Designing a nanobody against ribosomal protein uL22

The target is large ribosomal subunit protein uL22 from Chloroflexota: MPTKAIFKNIRVSHKRIQLLANMVKGKNVNDALDILKFYPSPSAQHVYKAVKSAASNAENNDMLNPNRLVISTIFANKGLTIKRFKPMARGRAGRVSKFSSHLTVIVDEEA

The starting nanobody, numbered sequentially along its chain: QVQLVESGGGSVQAGGSLRLSCVASGDIDSNGVLGWFRQAPGKEREGVAALRLRDGKTYYADSVKGRFTVSLDNAKNTVYLQMNSLKPEDTALYYCAALTIRFLPGGGVNAKLYWGQGTQVTVSA

A model of the two together, with the target as the first chain:
């Protein structure tokens, strides 16, 4: 009954993704998608795709009514941090960190 | 709690311009977003332009970049959409929208999207 989508290796920090997840947690999927389309943040597109994927899976695989779907669970985990080592002008340990996150979305029908 | 009233729709020939207005009333906090969606017959509603109140950051759909401008008049609580170089593909029902965002003490976020009733824009070839 619950339908999951997992998006891995999203090149957005955990903090940014978690804010967007909190904005849509518990909402009807259609309302959540409208919020994510509207919010002026590049990170919102990643969350949009994950929610839409979970909803499409629920409709196509479990034959659930897409208008009755809610986001029952949504969270981000910290993914691999990719450190790039460059000889900085100052010679210090010049690390450029590339953050990533894993986003899990679970949708279910309203009771 | 938030009410939105659009105006300024109508018919225009391709290449023309229109200016949509939306008067917002009710509590929209500084974390909120004002802007515009549109829906053509038989198509999904799509975001057109948005403006974040706190810092004025804007977003535009790729299909309208360079032609449309969203702006806000705080004194009148009015968000505008200036539409230039209109194309028949811009024909749609245009909705004003407001997103309210409230940060809760426990780290939760209460976000709610409000809609106007829509104003028709028709662009003839």
């Amino acid at each position: 009954m619950p339908t999951k989508a997992i998006f891995k290796n999203i090149r957005v920090s955990h903090k940014r993704i978690q804010l967007l997840a909190n904005m849509v947690k518990g909402k009807n999927v259609n309302d959540a998608l409208d919020i994510l389309k509207f919010y002026p943040s590049p990170s919102a597109q990643h969350v949009y795709k994950a929610v839409k994927s979970a909803a499409s899976n629920a409709e196509n695989n479990d034959m659930l009514n897409p208008n009755r779907l809610v986001i029952s669970t949504i969270f981000a985990n910290k993914g691999l941090t990719i450190k790039r080592f460059k000889p900085m002008a100052r010679g210090r340990a010049g690390r450029v960190s590339k953050f990533s996150s894993h986003l899990t979305v679970i949708v279910d029908e309203e009771a | 709690q938030v009410q939105l009233v659009e105006s300024g729709g109508g018919s225009v020939q391709a290449g023309g311009s229109l200016r949509l207005s939306c008067v917002a009333s009710g509590d929209i906090d500084s974390n909120g977003v004002l802007g515009w969606f549109r829906q053509a017959p038989g198509k999904e509603r799509e975001g057109v332009a948005a403006l974040r109140l706190r810092d004025g950051k804007t977003y535009y759909a790729d299909s309208v970049k360079g032609r449309f401008t969203v702006s806000l008049d705080n004194a009148k609580n009015t968000v505008y959409l200036q539409m230039n170089s209109l194309k028949p593909e811009d024909t749609a029902l245009y909705y004003c929208a407001a997103l309210t965002i409230r940060f809760l003490p426990g780290g939760g976020v209460n976000a709610k999207l409000y809609w106007g009733q829509g104003t028709q824009v028709t662009v003839s070839a």

All structures and outcomes here are computed predictions, not measurements.

What does Ala97Phe do in the binder's CDR3, where alanine rests against the target's Phe38?

Result: The change is predicted to be tolerated, and the starting design stays. Phe97 also touches Phe38, but the binder's Val33 and Leu99 lose that contact, among other shifts. The ring may simply displace its neighbours.

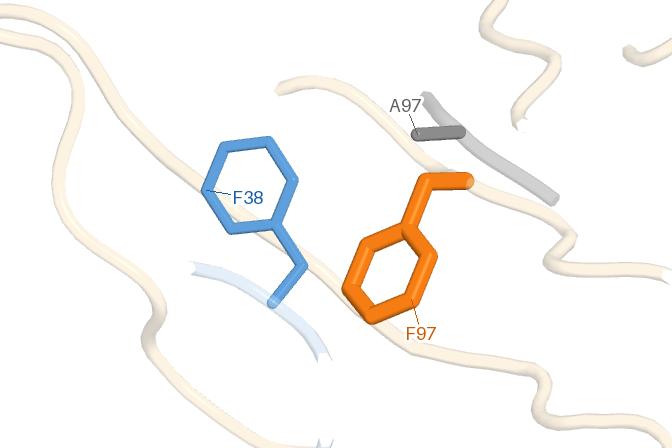
Ala97Phe beside the target's Phe38, with the old side chain gray, the new one orange and target residues blue. Dashes in these pictures mark polar contacts in a single prediction; the text follows the consensus of the predictions, so the two can differ.

How do Leu99Met and Leu113Glu fare together? Both CDR3 leucines touch the target's Ile35 and Phe38, and Leu113 also meets its Asp34.

Result: This is a far poorer predicted binder, with no reliable placement on the target. Glutamate beside Asp34 and a hydrophobic patch is a plausible cause, but the two effects cannot be separated.

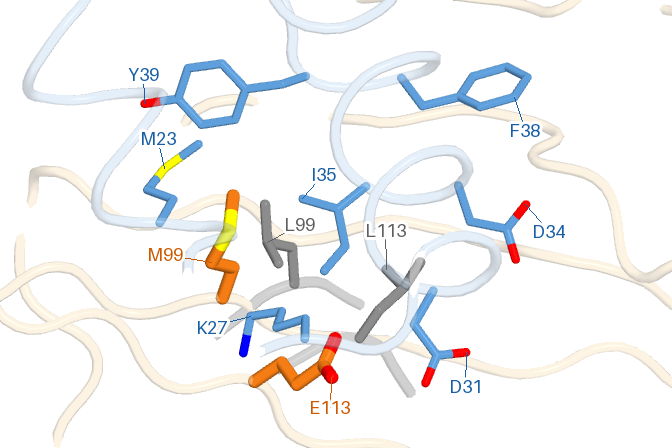
Leu99Met and Leu113Glu near the target's Asp34, Ile35 and Phe38.

What about Arg52Lys with Ala97Val? In CDR2, Arg52 only grazes the target's Tyr39 and Pro40, while Ala97 contacts its Phe38.

Result: The pair is predicted to be advantageous, giving a new best design so far. The binder's Lys52 settles against Pro40, Val97 keeps Phe38, and Leu99 adds Tyr39. Closer packing may be the reason, though neither change can be credited alone.

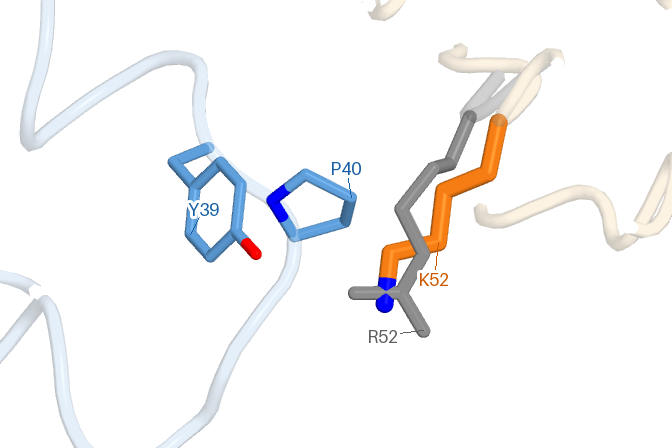
Arg52Lys with the target's Tyr39 and Pro40.

In CDR1, Val33 touches the target's Phe38, Tyr39 and Pro40. How does Val33Met compare?

Result: Predicted binding is about level, so valine stays. Methionine reaches the same three residues, apparently an adequate hydrophobic substitute, although the binder's Lys52 leaves Pro40 and its Leu99 leaves Tyr39.

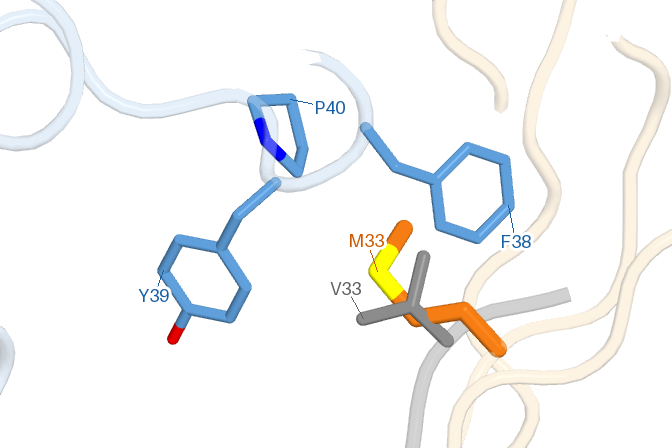
Val33Met with the target's Phe38, Tyr39 and Pro40.

And Val33Ala, which shortens the side chain facing those three target residues?

Result: This variant is expected to be a weaker binder. Alanine retains only Phe38, suggesting that the position needs enough bulk to reach Tyr39 and Pro40 as well.

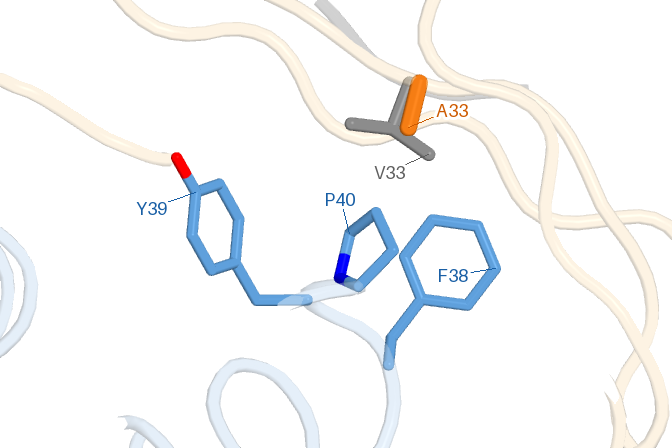
Val33Ala beside the target's Phe38, Tyr39 and Pro40.

What follows from Val109Glu with Ala111Asp in CDR3? Val109 lies against the target's Asn22 and Met23, while Ala111 touches Met23 and makes a backbone hydrogen bond to the target's Lys27.

Result: The predicted loss is large, and no dependable bound arrangement emerges. Despite the nearby lysine, carboxylates probably suit the nonpolar Met23 poorly. Either change, or both, could be responsible.

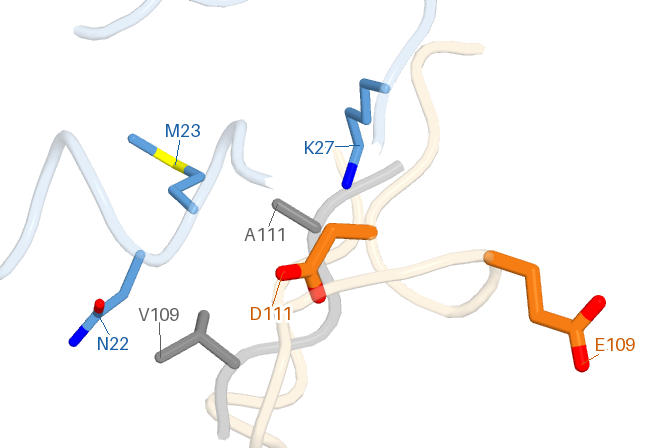
Val109Glu and Ala111Asp with the target's Asn22, Met23 and Lys27.

What if Ala111Trp alone replaces that alanine beside the target's Met23 and Lys27?

Result: It is predicted to be severely damaging, leaving the binder's position uncertain. With its backbone close enough to hydrogen bond to the target, this residue probably has little room for an indole ring.

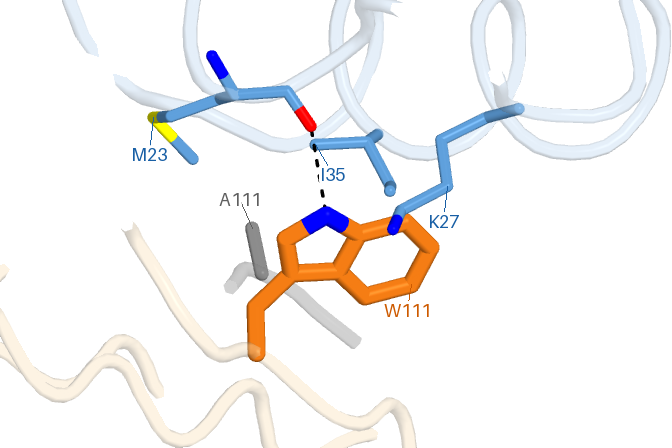
Ala111Trp near the target's Met23, Lys27 and Ile35.

In the best design so far, Ala50 of CDR2 contacts the target's Phe38 and Pro40. What does Ala50Val bring?

Result: The prediction is essentially unchanged, and alanine is kept. Valine has the same partners, so its extra methyl groups seem to fit without adding much.

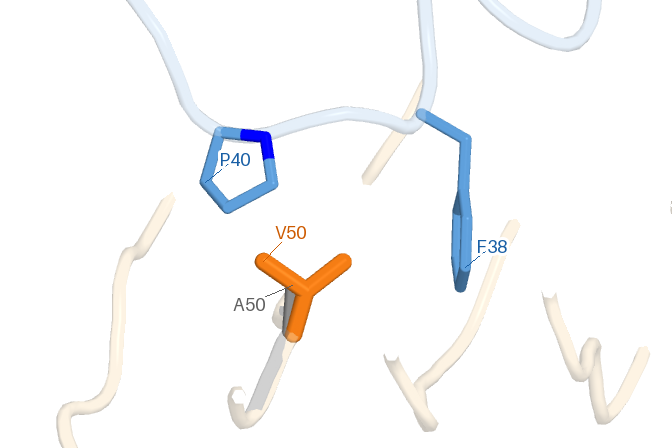
Ala50Val with the target's Phe38 and Pro40.

How does Lys52Tyr play out, given that the binder's lysine lies against the target's Pro40?

Result: It makes a poorer predicted binder. Tyrosine merely brushes Tyr39 and Pro40, much as the original arginine did. A rigid ring may be less able than lysine to settle into this spot.

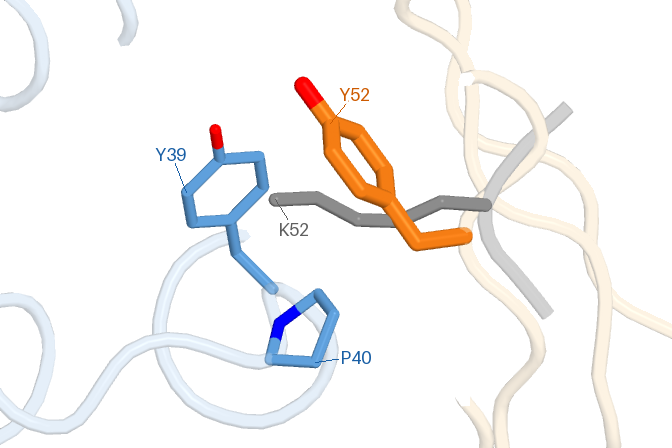
The binder's Lys52Tyr beside the target's Tyr39 and Pro40.

What happens with Tyr59Trp and Phe103Val together? Tyr59 in CDR2 touches the target's Pro40, and Phe103 in CDR3 touches its Leu19.

Result: The combination is a predicted loss. Trp59 keeps Pro40, but Val103, presumably too short, has no consistent partner. The binder's Phe37, Leu99 and Leu113 also lose the target's Lys37, Tyr39 and Phe38, respectively. This variant alone cannot show which change matters.

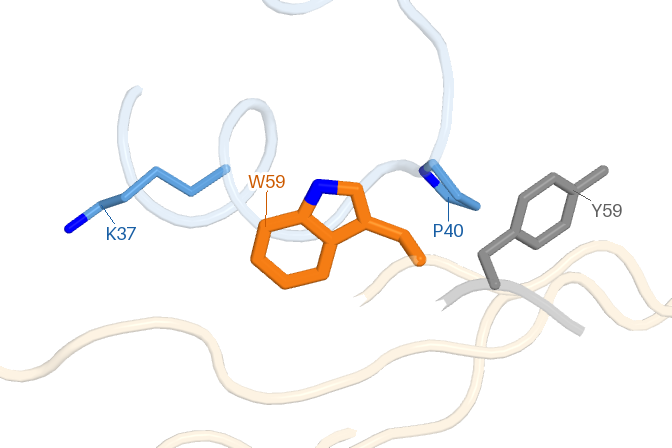
Tyr59Trp with the target's Lys37 and Pro40.

Leu113 lies across the target's Asp34, Ile35 and Phe38. What is the effect of Leu113Lys?

Result: A much weaker binder is expected, and no convincing complex forms in the prediction. Lysine could in principle pair with Asp34, but covering Ile35 and Phe38 with a nonpolar side chain appears more important. That reading also fits the earlier variant containing Glu113.

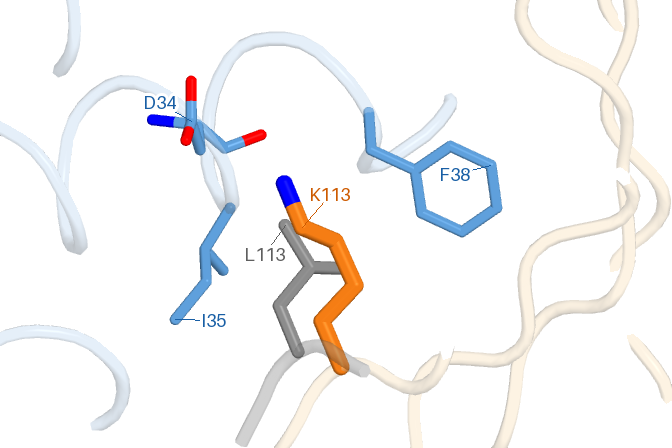
Leu113Lys with the target's Asp34, Ile35 and Phe38.

What about Ala98Pro, at a CDR3 residue that makes only glancing contact with the target's Phe38?

Result: The change is predicted to be highly damaging, with no trustworthy binding geometry. So faint a contact hardly explains this. Proline restricts the backbone and removes its amide hydrogen, which may distort the base of CDR3.

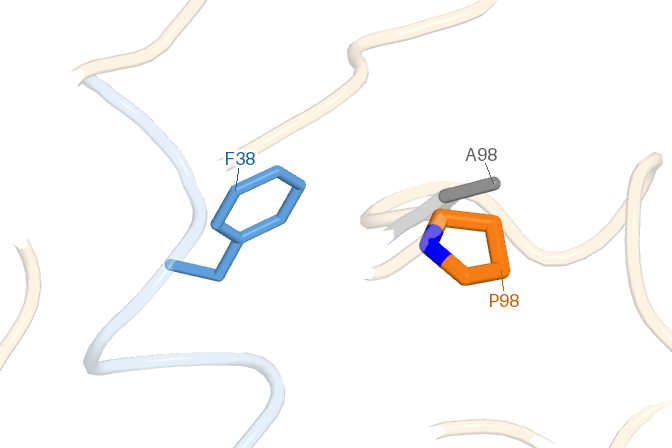
Ala98Pro, overlaid on the earlier design's pose, with the target's Phe38.

How does Tyr59Trp do by itself, replacing the tyrosine that meets the target's Pro40?

Result: It is a poorer predicted binder. Tryptophan still contacts Pro40, but the binder's Leu99 again loses the target's Tyr39, so the larger ring may shift the fit. This change could account for the earlier paired loss, leaving the effect of Phe103Val unresolved.

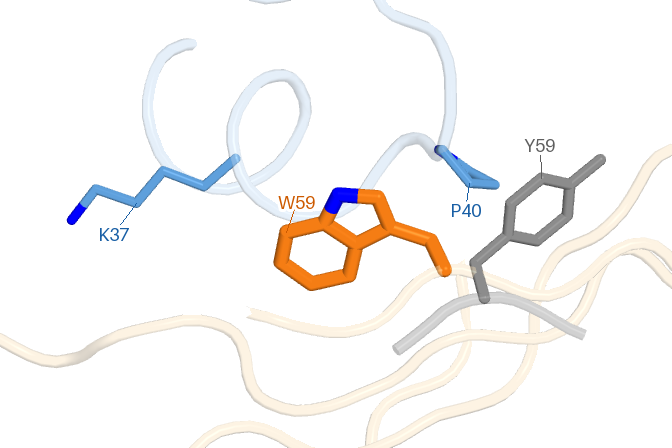
Tyr59Trp near the target's Lys37 and Pro40.

What does Val33Tyr do where valine contacts the target's Phe38, Tyr39 and Pro40?

Result: It brings a predicted gain and becomes the best design so far. Tyrosine keeps all three partners. The binder's Phe37 picks up the target's Asp34, while its Lys52 lets go of Pro40. A broad aromatic face may cover this ring-rich patch better than valine or methionine, though the partners alone do not explain the gain.

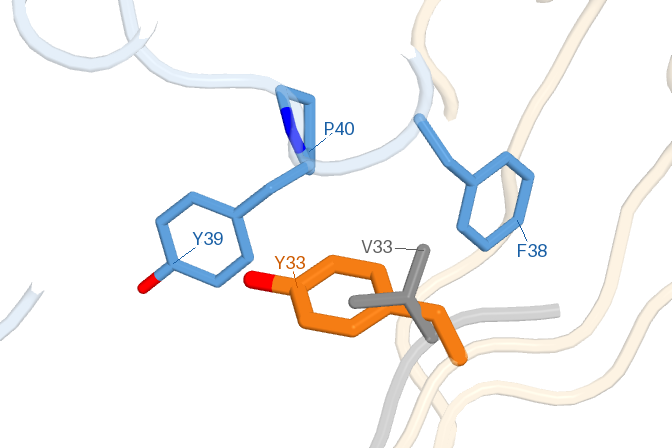
Val33Tyr with the target's Phe38, Tyr39 and Pro40.

Next door in CDR1, Leu34 scarcely reaches the target's Phe38. How does Leu34Met fare?

Result: It is predicted to be tolerated, without an advantage, so leucine remains. Methionine is just as marginal a contact, suggesting that this side chain contributes little directly.

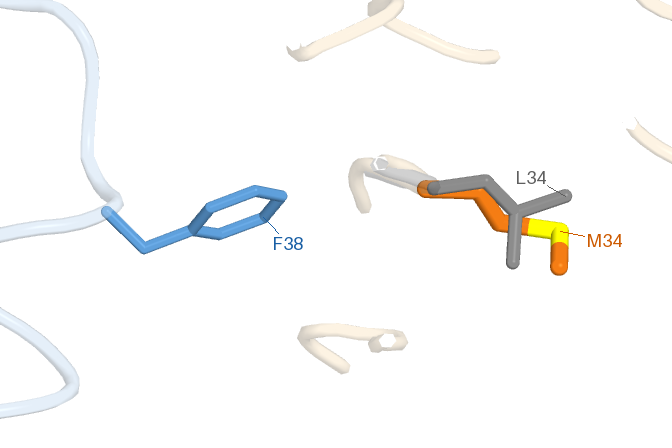
Leu34Met near the target's Phe38.

What comes of Val109Ile, at the CDR3 position facing the target's Asn22 and Met23?

Result: Predicted binding is about the same, and valine is retained. Isoleucine keeps both partners and also reaches the target's Leu19. There seems to be room for the added carbon, but little benefit from it.

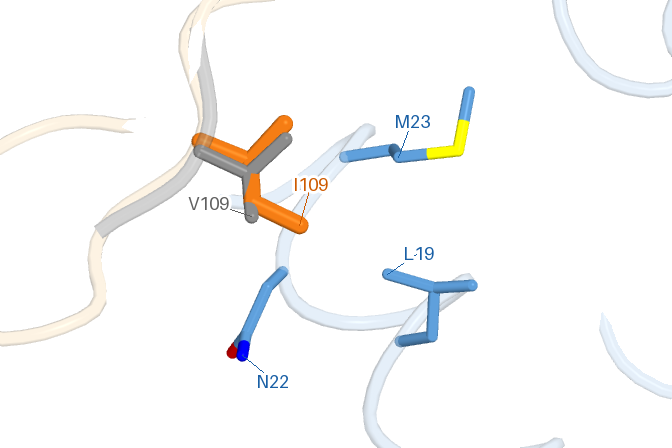
Val109Ile with the target's Leu19, Asn22 and Met23.

The best design overall carries Val33Tyr, Arg52Lys and Ala97Val. It is a far better predicted binder than the start, with moderate confidence in its modelled interface.

Its sequence is: QVQLVESGGGSVQAGGSLRLSCVASGDIDSNGYLGWFRQAPGKEREGVAALKLRDGKTYYADSVKGRFTVSLDNAKNTVYLQMNSLKPEDTALYYCVALTIRFLPGGGVNAKLYWGQGTQVTVSA

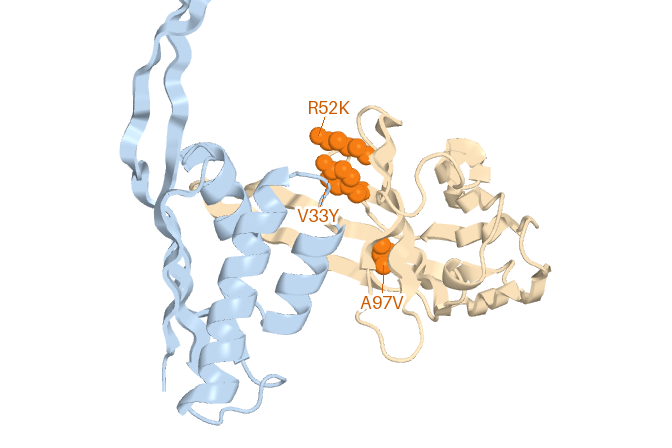
The whole final complex, with the target pale blue, the binder pale orange and the side chains that differ from the start as orange spheres.

What does this target want from a binder? The predictions favor hydrophobic coverage of its Ile35, Phe38, Tyr39 and Pro40. On the binder, that means tyrosine at 33, tyrosine rather than tryptophan at 59, alanine or valine at 50, and leucines at 99 and 113. Valine at 97 and lysine at 52 are favored as a pair.

The target's Leu19, Asn22 and Met23 form another patch, met by the binder's Ile101, Phe103, Val109 and Ala111. Valine or isoleucine serves at 109, while 111 appears best kept small, with its backbone bonded to the target's Lys27. In the framework, Glu44 forms salt bridges with the target's Lys37 and Lys52, Arg45 pairs with its Asp34, and Phe37 and Trp115 add packing, though none of these four was varied.

The predictions argue against lysine at 113, tryptophan at 111, proline at 98, alanine at 33 and tyrosine at 52. Acidic residues at 109, 111 and 113 also look unfavorable, although they were tried only in paired changes.